Target, a four helix bundle protein from Bacteria candidate phyla: MNNCLVKNFYDLEVWKEAHKLILEIYKIIKTFPKEERFGIIEQLRRAGTSITANIAEGFGRYHFKDKIKFYYQSRGSLLEVQNFLLLSKDLGYINTEKYNECEKKIDGIKKLTNGLINSISKQIN

Starting design, a minibinder of 76 residues: MSLKKRKLFLAAFMQTFEIEAVKLLEFIENLNGDDGDGNDEDDEKQIKDHFERLSNLFKSIVKLMELLEEEEEEEQ

Backbone model:
Amino acid sequence: MNNCLVKNFYDLEVWKEAHKLILEIYKIIKTFPKEERFGIIEQLRRAGTSITANIAEGFGRYHFKDKIKFYYQSRGSLLEVQNFLLLSKDLGYINTEKYNECEKKIDGIKKLTNGLINSISKQIN
Amino acid sequence: MSLKKRKLFLAAFMQTFEIEAVKLLEFIENLNGDDGDGNDEDDEKQIKDHFERLSNLFKSIVKLMELLEEEEEEEQ
Repeated sequence: MNNCLVKNFYDLEVWKEAHKLILEIYKIIKTFPKEERFGIIEQLRRAGTSITANIAEGFGRYHFKDKIKFYYQSRGSLLEVQNFLLLSKDLGYINTEKYNECEKKIDGIKKLTNGLINSISKQIN
Repeated sequence: MSLKKRKLFLAAFMQTFEIEAVKLLEFIENLNGDDGDGNDEDDEKQIKDHFERLSNLFKSIVKLMELLEEEEEEEQ
């Protein structure tokens, strides 16, 4: 990633990949039982949208200590998404193949997020 | 909701509570220090949102535990 050429949060690879995951989550939850509207559906929407929101927030912050707070938040929200997708698989709302596809995306985003955090950490005393 | 479903939901909500608690600790550890820099109002809002999230998760956990306890009493 070339930080000197990144002008907007949506230029970040981690944001692009997280955005793709969120769009997939929205497709997936359309097939969930209506009784989950305030359960798993709500949890996945909240956690999913929090991933990209925190990336954007961190990008917009001037100080590295401010940036890293939000990148940590994004990482935590990614784990929440994984947790509820695993629940969805165990409940039979998605099959193992669909879960594995999402897990691959999550692992990639996790690596990108950790790379960003590590880069910022080196710039904080 | 079946007993199996209730146990799965309880486990998931407990894990999420832990994740959210870690998120709060990471946020606090990276505040702009004792100096009280800049975005205190924004930081206070974020902390409040975290506590509200934890409170809601805790309420869900307690409800699921009560349902499990009722099931065990029926089996006695």

The site is mostly helical. On the target, a hydrophobic patch (I40, F84, L87, L91) gives way to a polar middle (Q43, Q73, S77, E80, N83) and then to aromatic and basic residues (R61, K69, F70, Y72). The binder lays helix 1 along this surface, with helix 2 adding mainly polar contacts. Every structure and outcome here reflects how a prediction model sees the interface, and none is a laboratory measurement. Replacements are always in the binder, and each design is made from and compared with the incumbent, the best design so far.

Design 1 is F27N/D42M. Binder F27, in helix 1, rests against target K69, F70 and Q73, while binder D42, in helix 2, pairs with target R61 near the like charge of E57. The design is predicted to bind much worse. No reliable pose emerges. Losing the broad aromatic surface of F27 is a plausible cause, though the replacements cannot be separated.

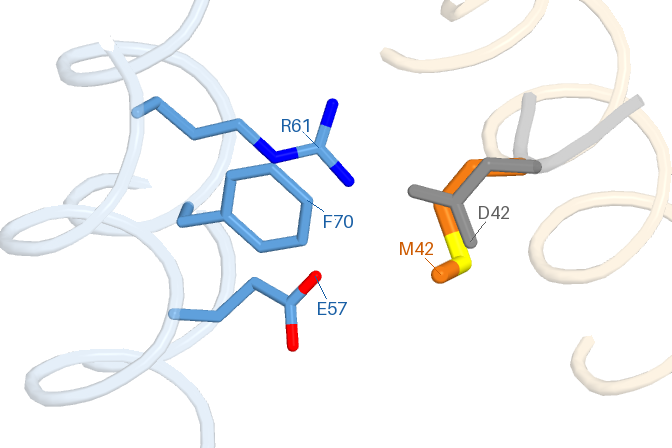
D42M beside target E57, R61 and F70, with the old side chain in gray, the new one in orange and target residues in blue. Here and below, any dashes link polar atoms that lie close in one sampled model; the discussion ignores those that don't recur across predictions.

Design 2, E26Y, replaces a helix 1 glutamate that leans on target Y72 and forms a salt bridge with R75. Predicted binding is about the same, and the starting design remains the incumbent. The tyrosine still touches target Y72, and binder E20 gains contact with target E80. The packing may offset the lost salt bridge, or that bridge may contribute little.

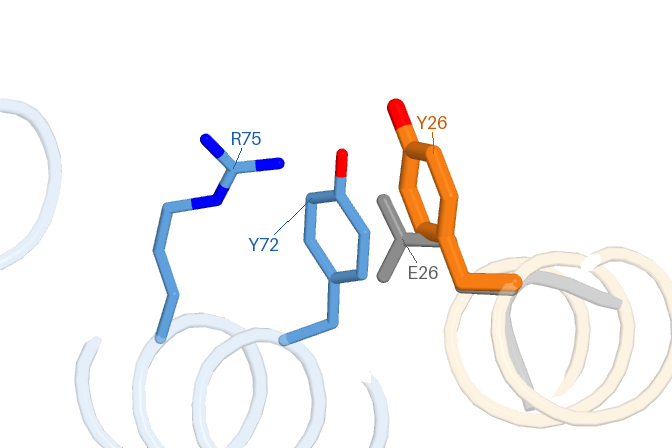
E26Y with target Y72 and R75.

Design 3, Q15L/E26P, changes the same glutamate along with binder Q15, which lies against target N83. This pair is predicted to bind far worse, and the binder cannot be placed with confidence. Proline lacks the backbone NH that a helix needs, so it may distort helix 1, although Q15L could also contribute.

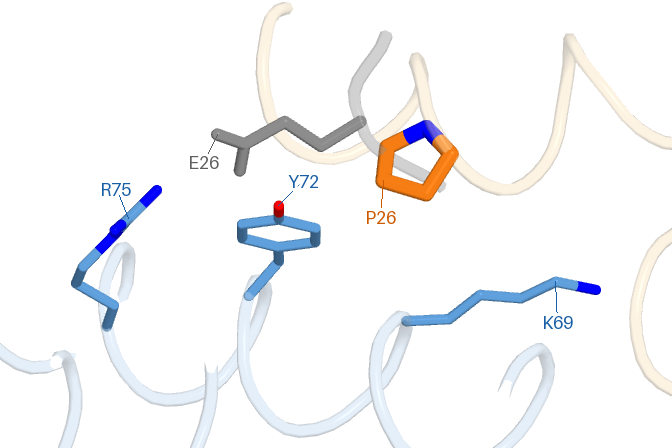
E26P with target K69, Y72 and R75.

In design 4, A12T alters a helix 1 alanine that touches target L87 and makes a backbone hydrogen bond to N83. Predicted binding is essentially unchanged, so the replacement is not kept. Threonine preserves those contacts and also presses against target N83 and F84. A small branched side chain seems to fit here without offering an advantage.

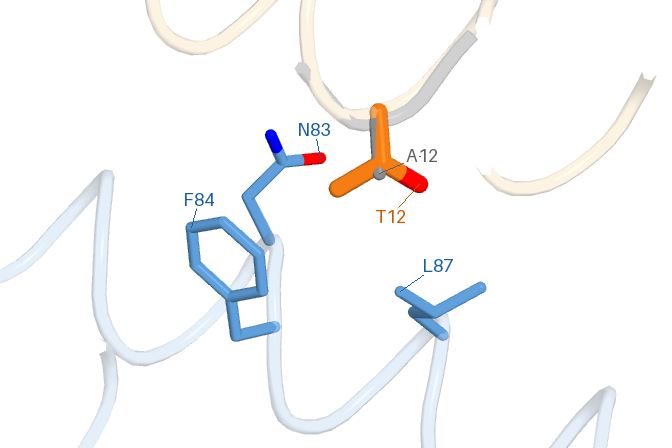
A12T with target N83, F84 and L87.

Design 5 is D34F/D42A. Binder D34 sits in the loop with no consistent partner, and binder D42 lies close to both E57 and R61 of the target. The design is predicted to bind better and becomes the incumbent, carrying both replacements forward. The new F34 meets target H63, while A42 only grazes target R61. Farther away, binder K5 gains salt bridges with target E35 and E36 and a hydrogen bond to Y93. Added loop packing and relief of repulsion from E57 are both reasonable explanations, but neither is isolated.

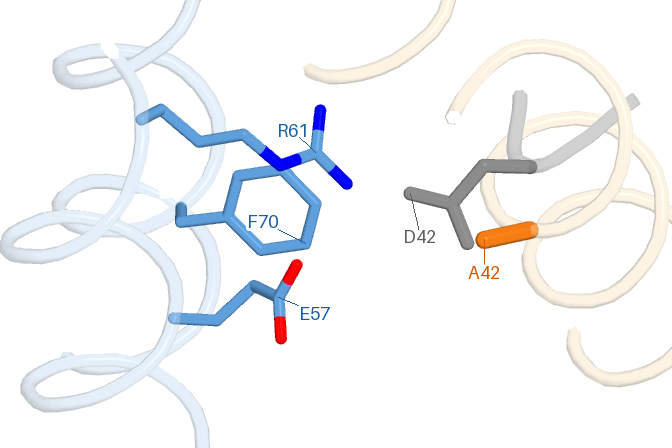
D42A with target E57, R61 and F70.

Design 6, A12G/F34R, changes the alanine against target L87 and the loop phenylalanine against target H63. It is predicted to bind much worse. Glycine keeps the backbone hydrogen bond but loses L87, the arginine merely brushes target K65, and binder K5 loses its recently gained partners. Glycine may loosen the helix as well as leave a gap, and the missing aromatic contact could add to the cost.

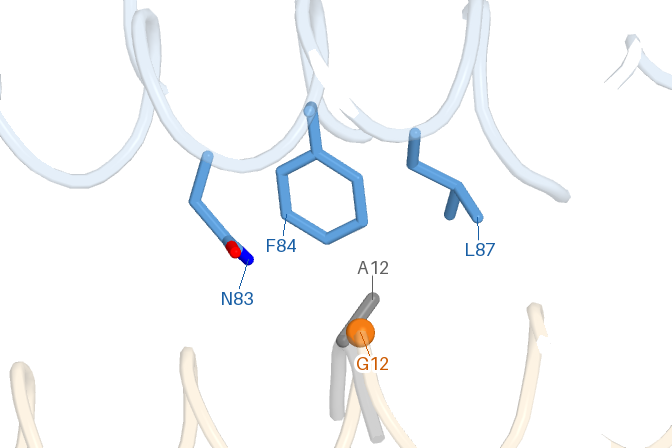
A12G with target N83, F84 and L87.

Design 7 is F27L/N39D. Binder F27 covers target K69, F70 and Q73, and N39, in the binder's loop, rests on target R61. The result is predicted to bind worse. Leucine reaches only K69, and the aspartate finds no steady partner. Salt bridges from binder K5 to target E35 and from binder D43 to target R61 also disappear. Leucine is probably an incomplete substitute for the ring, though the loop change may matter too.

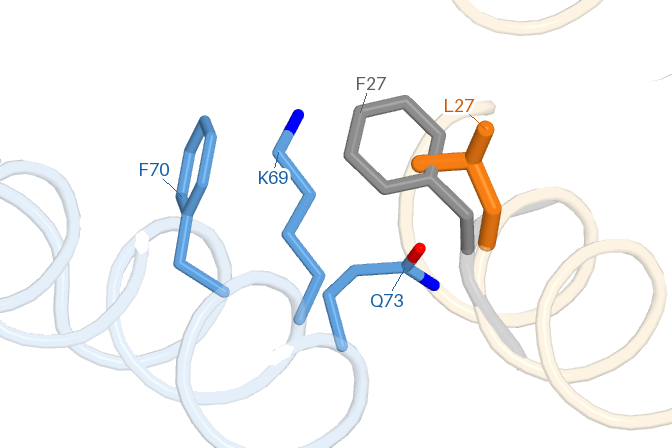
F27L with target K69, F70 and Q73.

Design 8 makes the single replacement A12Q, where the alanine lies beside target N83 and L87. It is predicted to bind far worse and yields no trustworthy pose. Since threonine is tolerated, the likely difficulty is length: glutamine may not fit where helix 1 approaches the target so closely.

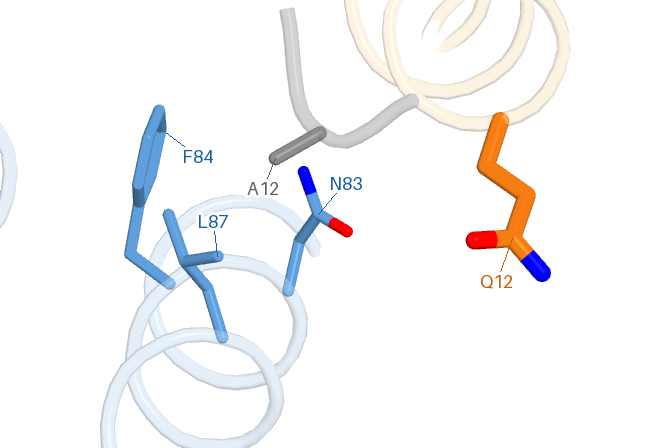
A12Q laid onto the earlier design's pose, with target N83, F84 and L87.

Design 9, A12V/D35N, changes that alanine together with a loop aspartate near the like charge of target D66. The combination is predicted to bind much worse. Valine keeps the backbone hydrogen bond and touches target F84 and L87, while the asparagine makes no lasting contact. New contacts appear elsewhere, including binder N32 with target D66, but binder K5 loses its salt bridges and binder Q15 leaves target N83. Valine is about the size of threonine, so bulk alone is a poor explanation, and D35N may share responsibility.

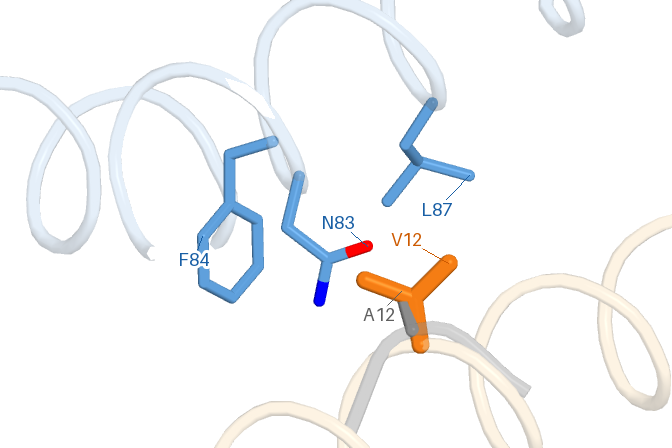
A12V with target N83, F84 and L87.

Design 10 is A12R/D35V, at the same positions facing target N83 and L87 and near target D66. It is predicted to bind far worse, with no dependable placement of the binder. Crowding by the long arginine would agree with the glutamine result, although the loop replacement is not tested alone.

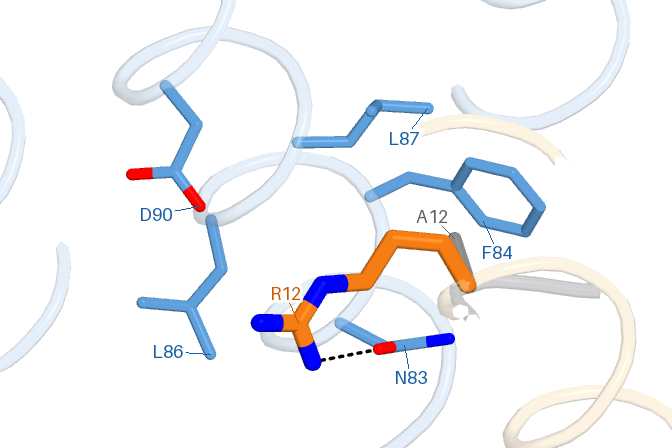
A12R with target N83, F84, L86, L87 and D90.

Design 11, N30S/N39G, replaces a helix 1 asparagine that touches target K69 and the loop asparagine on target R61. The pair is predicted to bind much worse. Serine still reaches K69, but glycine gives up R61. That loss and a more flexible loop may contribute, yet the contacts hardly explain so large a drop.

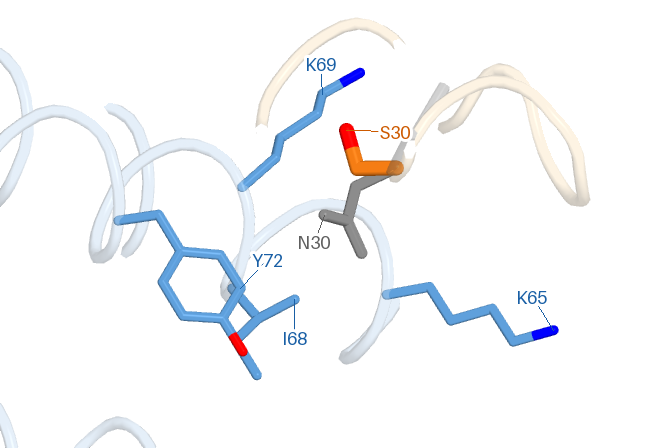
N30S with target K65, I68, K69 and Y72.

Design 12 is N30L/Q46M. Binder N30 sits against target K69, and binder Q46, in helix 2, only skims target N54, F70 and Q73. This design is predicted to bind far worse. Leucine adds contact with target Y72 and methionine settles on F70 and Q73, but binder F27 loses those same partners and binder N39 leaves target R61. Methionine may be competing with the phenylalanine for one patch of surface.

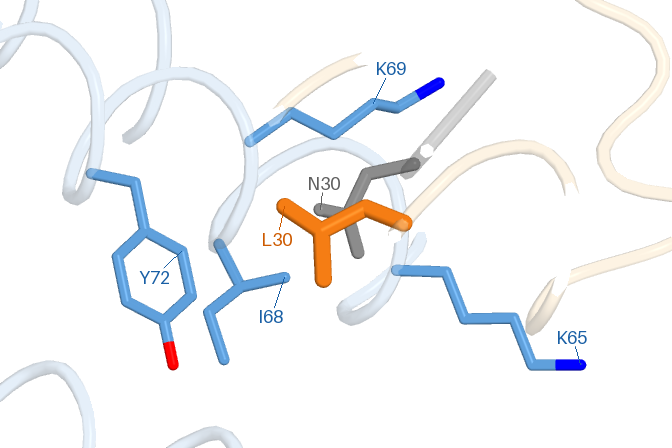
N30L with target K65, I68, K69 and Y72.

In design 13, E20W replaces a helix 1 glutamate close to the like charge of target E80. It is predicted to bind much worse. Tryptophan lies against E80 and hydrogen bonds to it, while binder I19 loses its contact with E80 and binder K23 loses its salt bridge there. The large ring apparently displaces interactions worth more than any relief of repulsion.

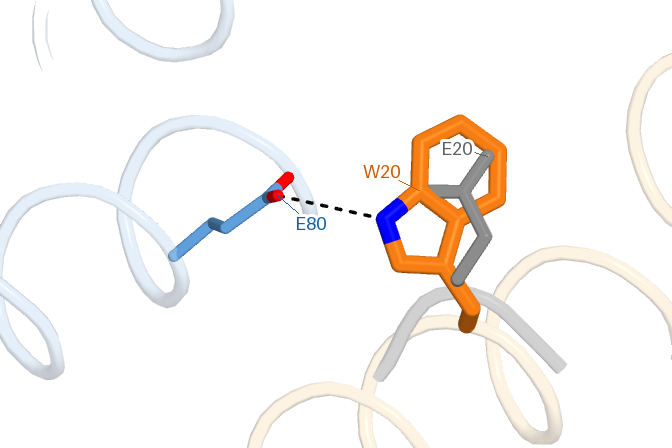
E20W with target E80.

Design 14, E26K, reverses the charge of the residue that touches target Y72 and pairs with R75. The variant is predicted to bind far worse, and its pose is uncertain. Tyrosine gives up the same salt bridge at no evident cost, so placing a positive charge near R75 is the likelier problem.

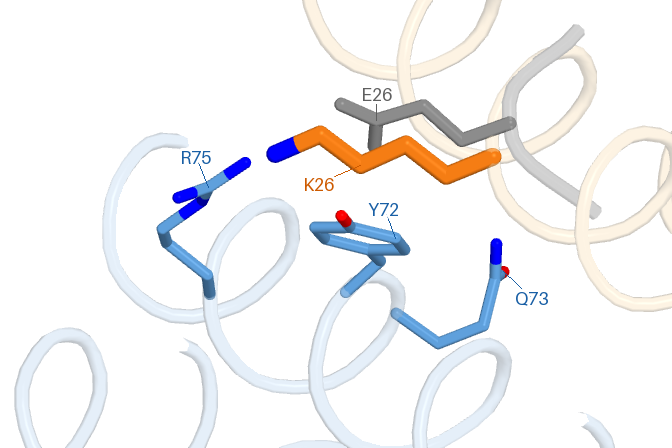
E26K laid onto the earlier design's pose, with target Y72, Q73 and R75.

Design 15 is F9K, at a helix 1 phenylalanine nestled against target I40, L87 and L91. It is predicted to bind better, and K9 joins F34 and A42 in the new incumbent. Lysine keeps contact with L87 and forms a salt bridge with target E36. Binder K5 trades its links to target E35, E36 and Y93 for a hydrogen bond to the L91 backbone, and binder F13 gains target G39. Lysine probably suits this edge of the hydrophobic patch because its carbon chain can pack while its charged tip reaches an acid.

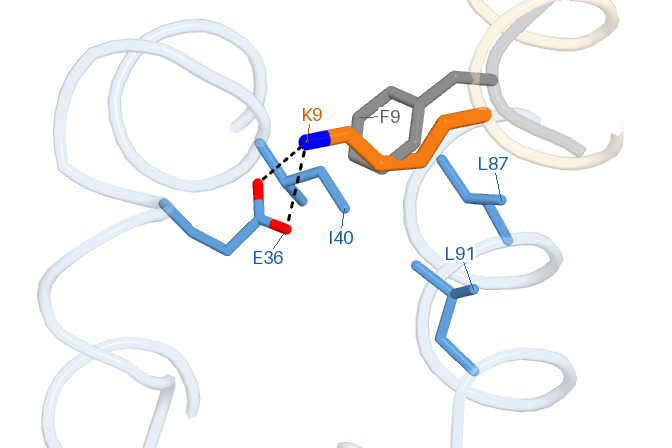
F9K with target E36, I40, L87 and L91.

Design 16 is K9Q/K23E. Binder K9 engages target E36 and L87. Binder K23, also in helix 1, lies over target Q73 and G76, hydrogen bonds to Q73 and S77, and pairs with E80. The design is predicted to bind much worse. Glutamine retains only a hydrogen bond to E36, and glutamate keeps G76 but brings a like charge to E80. Turning attraction into repulsion is a likely cause, alongside the loss of the salt bridge at position 9.

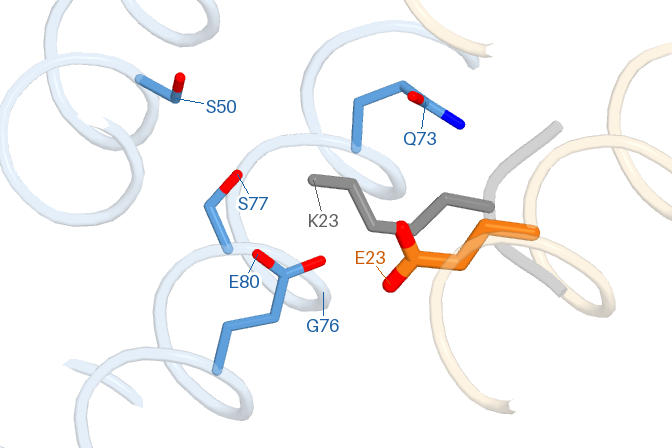
K23E with target S50, Q73, G76, S77 and E80.

Design 17, Q15N/I19N, changes a helix 1 glutamine now in faint contact with target N83 and an isoleucine that covers target G76, L79 and E80. It is predicted to bind far worse. Contact at position 15 stays marginal, and the new N19 scarcely reaches G76 and E80. Lost hydrophobic packing at position 19 is the more visible explanation, though asparagine is also a poor helix former at either position.

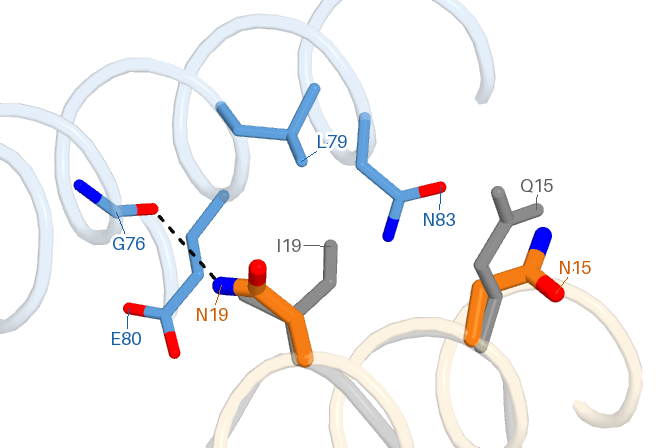
Q15N/I19N with target G76, L79, E80 and N83.

Design 18 is T16A/S60H. Binder T16, in helix 1, touches target E80 and F84 and hydrogen bonds to N83, while binder S60, in helix 2, has no regular partner. The pair is predicted to bind better, and both replacements are kept. Alanine retains F84, histidine hydrogen bonds to the backbone of target F38, and binder N56 gains a hydrogen bond to target Q43. Alanine may steady helix 1 and histidine may extend the reach of helix 2, but their separate contributions are unknown.

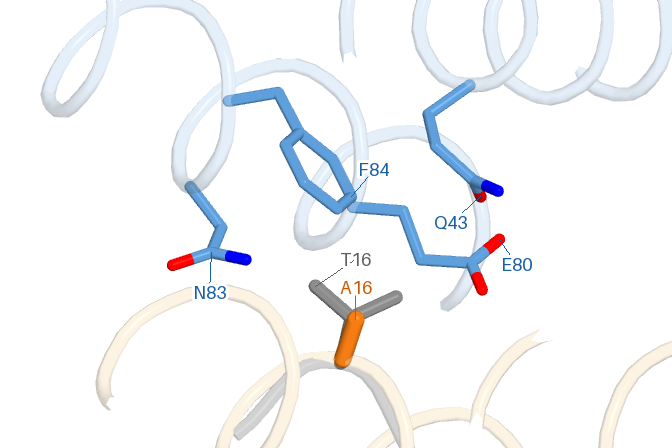
T16A with target Q43, E80, N83 and F84.

Design 18 is the best overall. It carries F9K/T16A/D34F/D42A/S60H, has a confidently modelled interface, and is predicted to bind far better than the starting design.

Final sequence: MSLKKRKLKLAAFMQAFEIEAVKLLEFIENLNGFDGDGNDEADEKQIKDHFERLSNLFKHIVKLMELLEEEEEEEQ

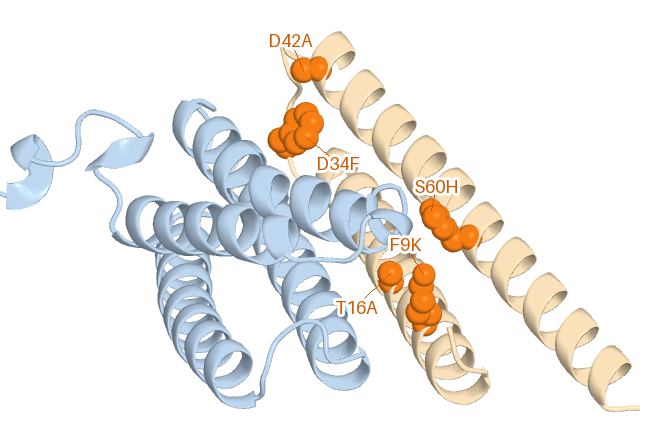
The whole final complex, with the target in pale blue, the binder in pale orange and side chains that differ from the start as orange spheres.

The predictions favor a binder whose helix 1 fits closely and follows the target's changing chemistry. At the hydrophobic patch, binder K5, L8 and F13 supply packing, and lysine at position 9 links target L87 with E36. Position 12 suits alanine or threonine, and alanine is accommodated at 16. Farther along, the favored designs keep a hydrophobic I19 over target L79 and E80, a positive K23 paired with target E80, and an aromatic F27 across target K69, F70 and Q73, although the replacements at these positions all come in pairs. The binder's loop holds N39 against target R61, and its helix 2 adds salt bridges through D43 and R53 and hydrogen bonds through Q46, H50, N56 and H60. D34F/D42A and T16A/S60H are each supported only as a pair.

The predictions disfavor long side chains at binder position 12, tryptophan at 20 and lysine at 26. With less certainty, because other replacements accompany them, they also argue against glycine or valine at 12, proline at 26, an acid at 23, small polar residues at 19 or 27, and replacing N39. A new contact tends not to improve predicted binding when it displaces binder I19, K23 or F27 from their partners on the target.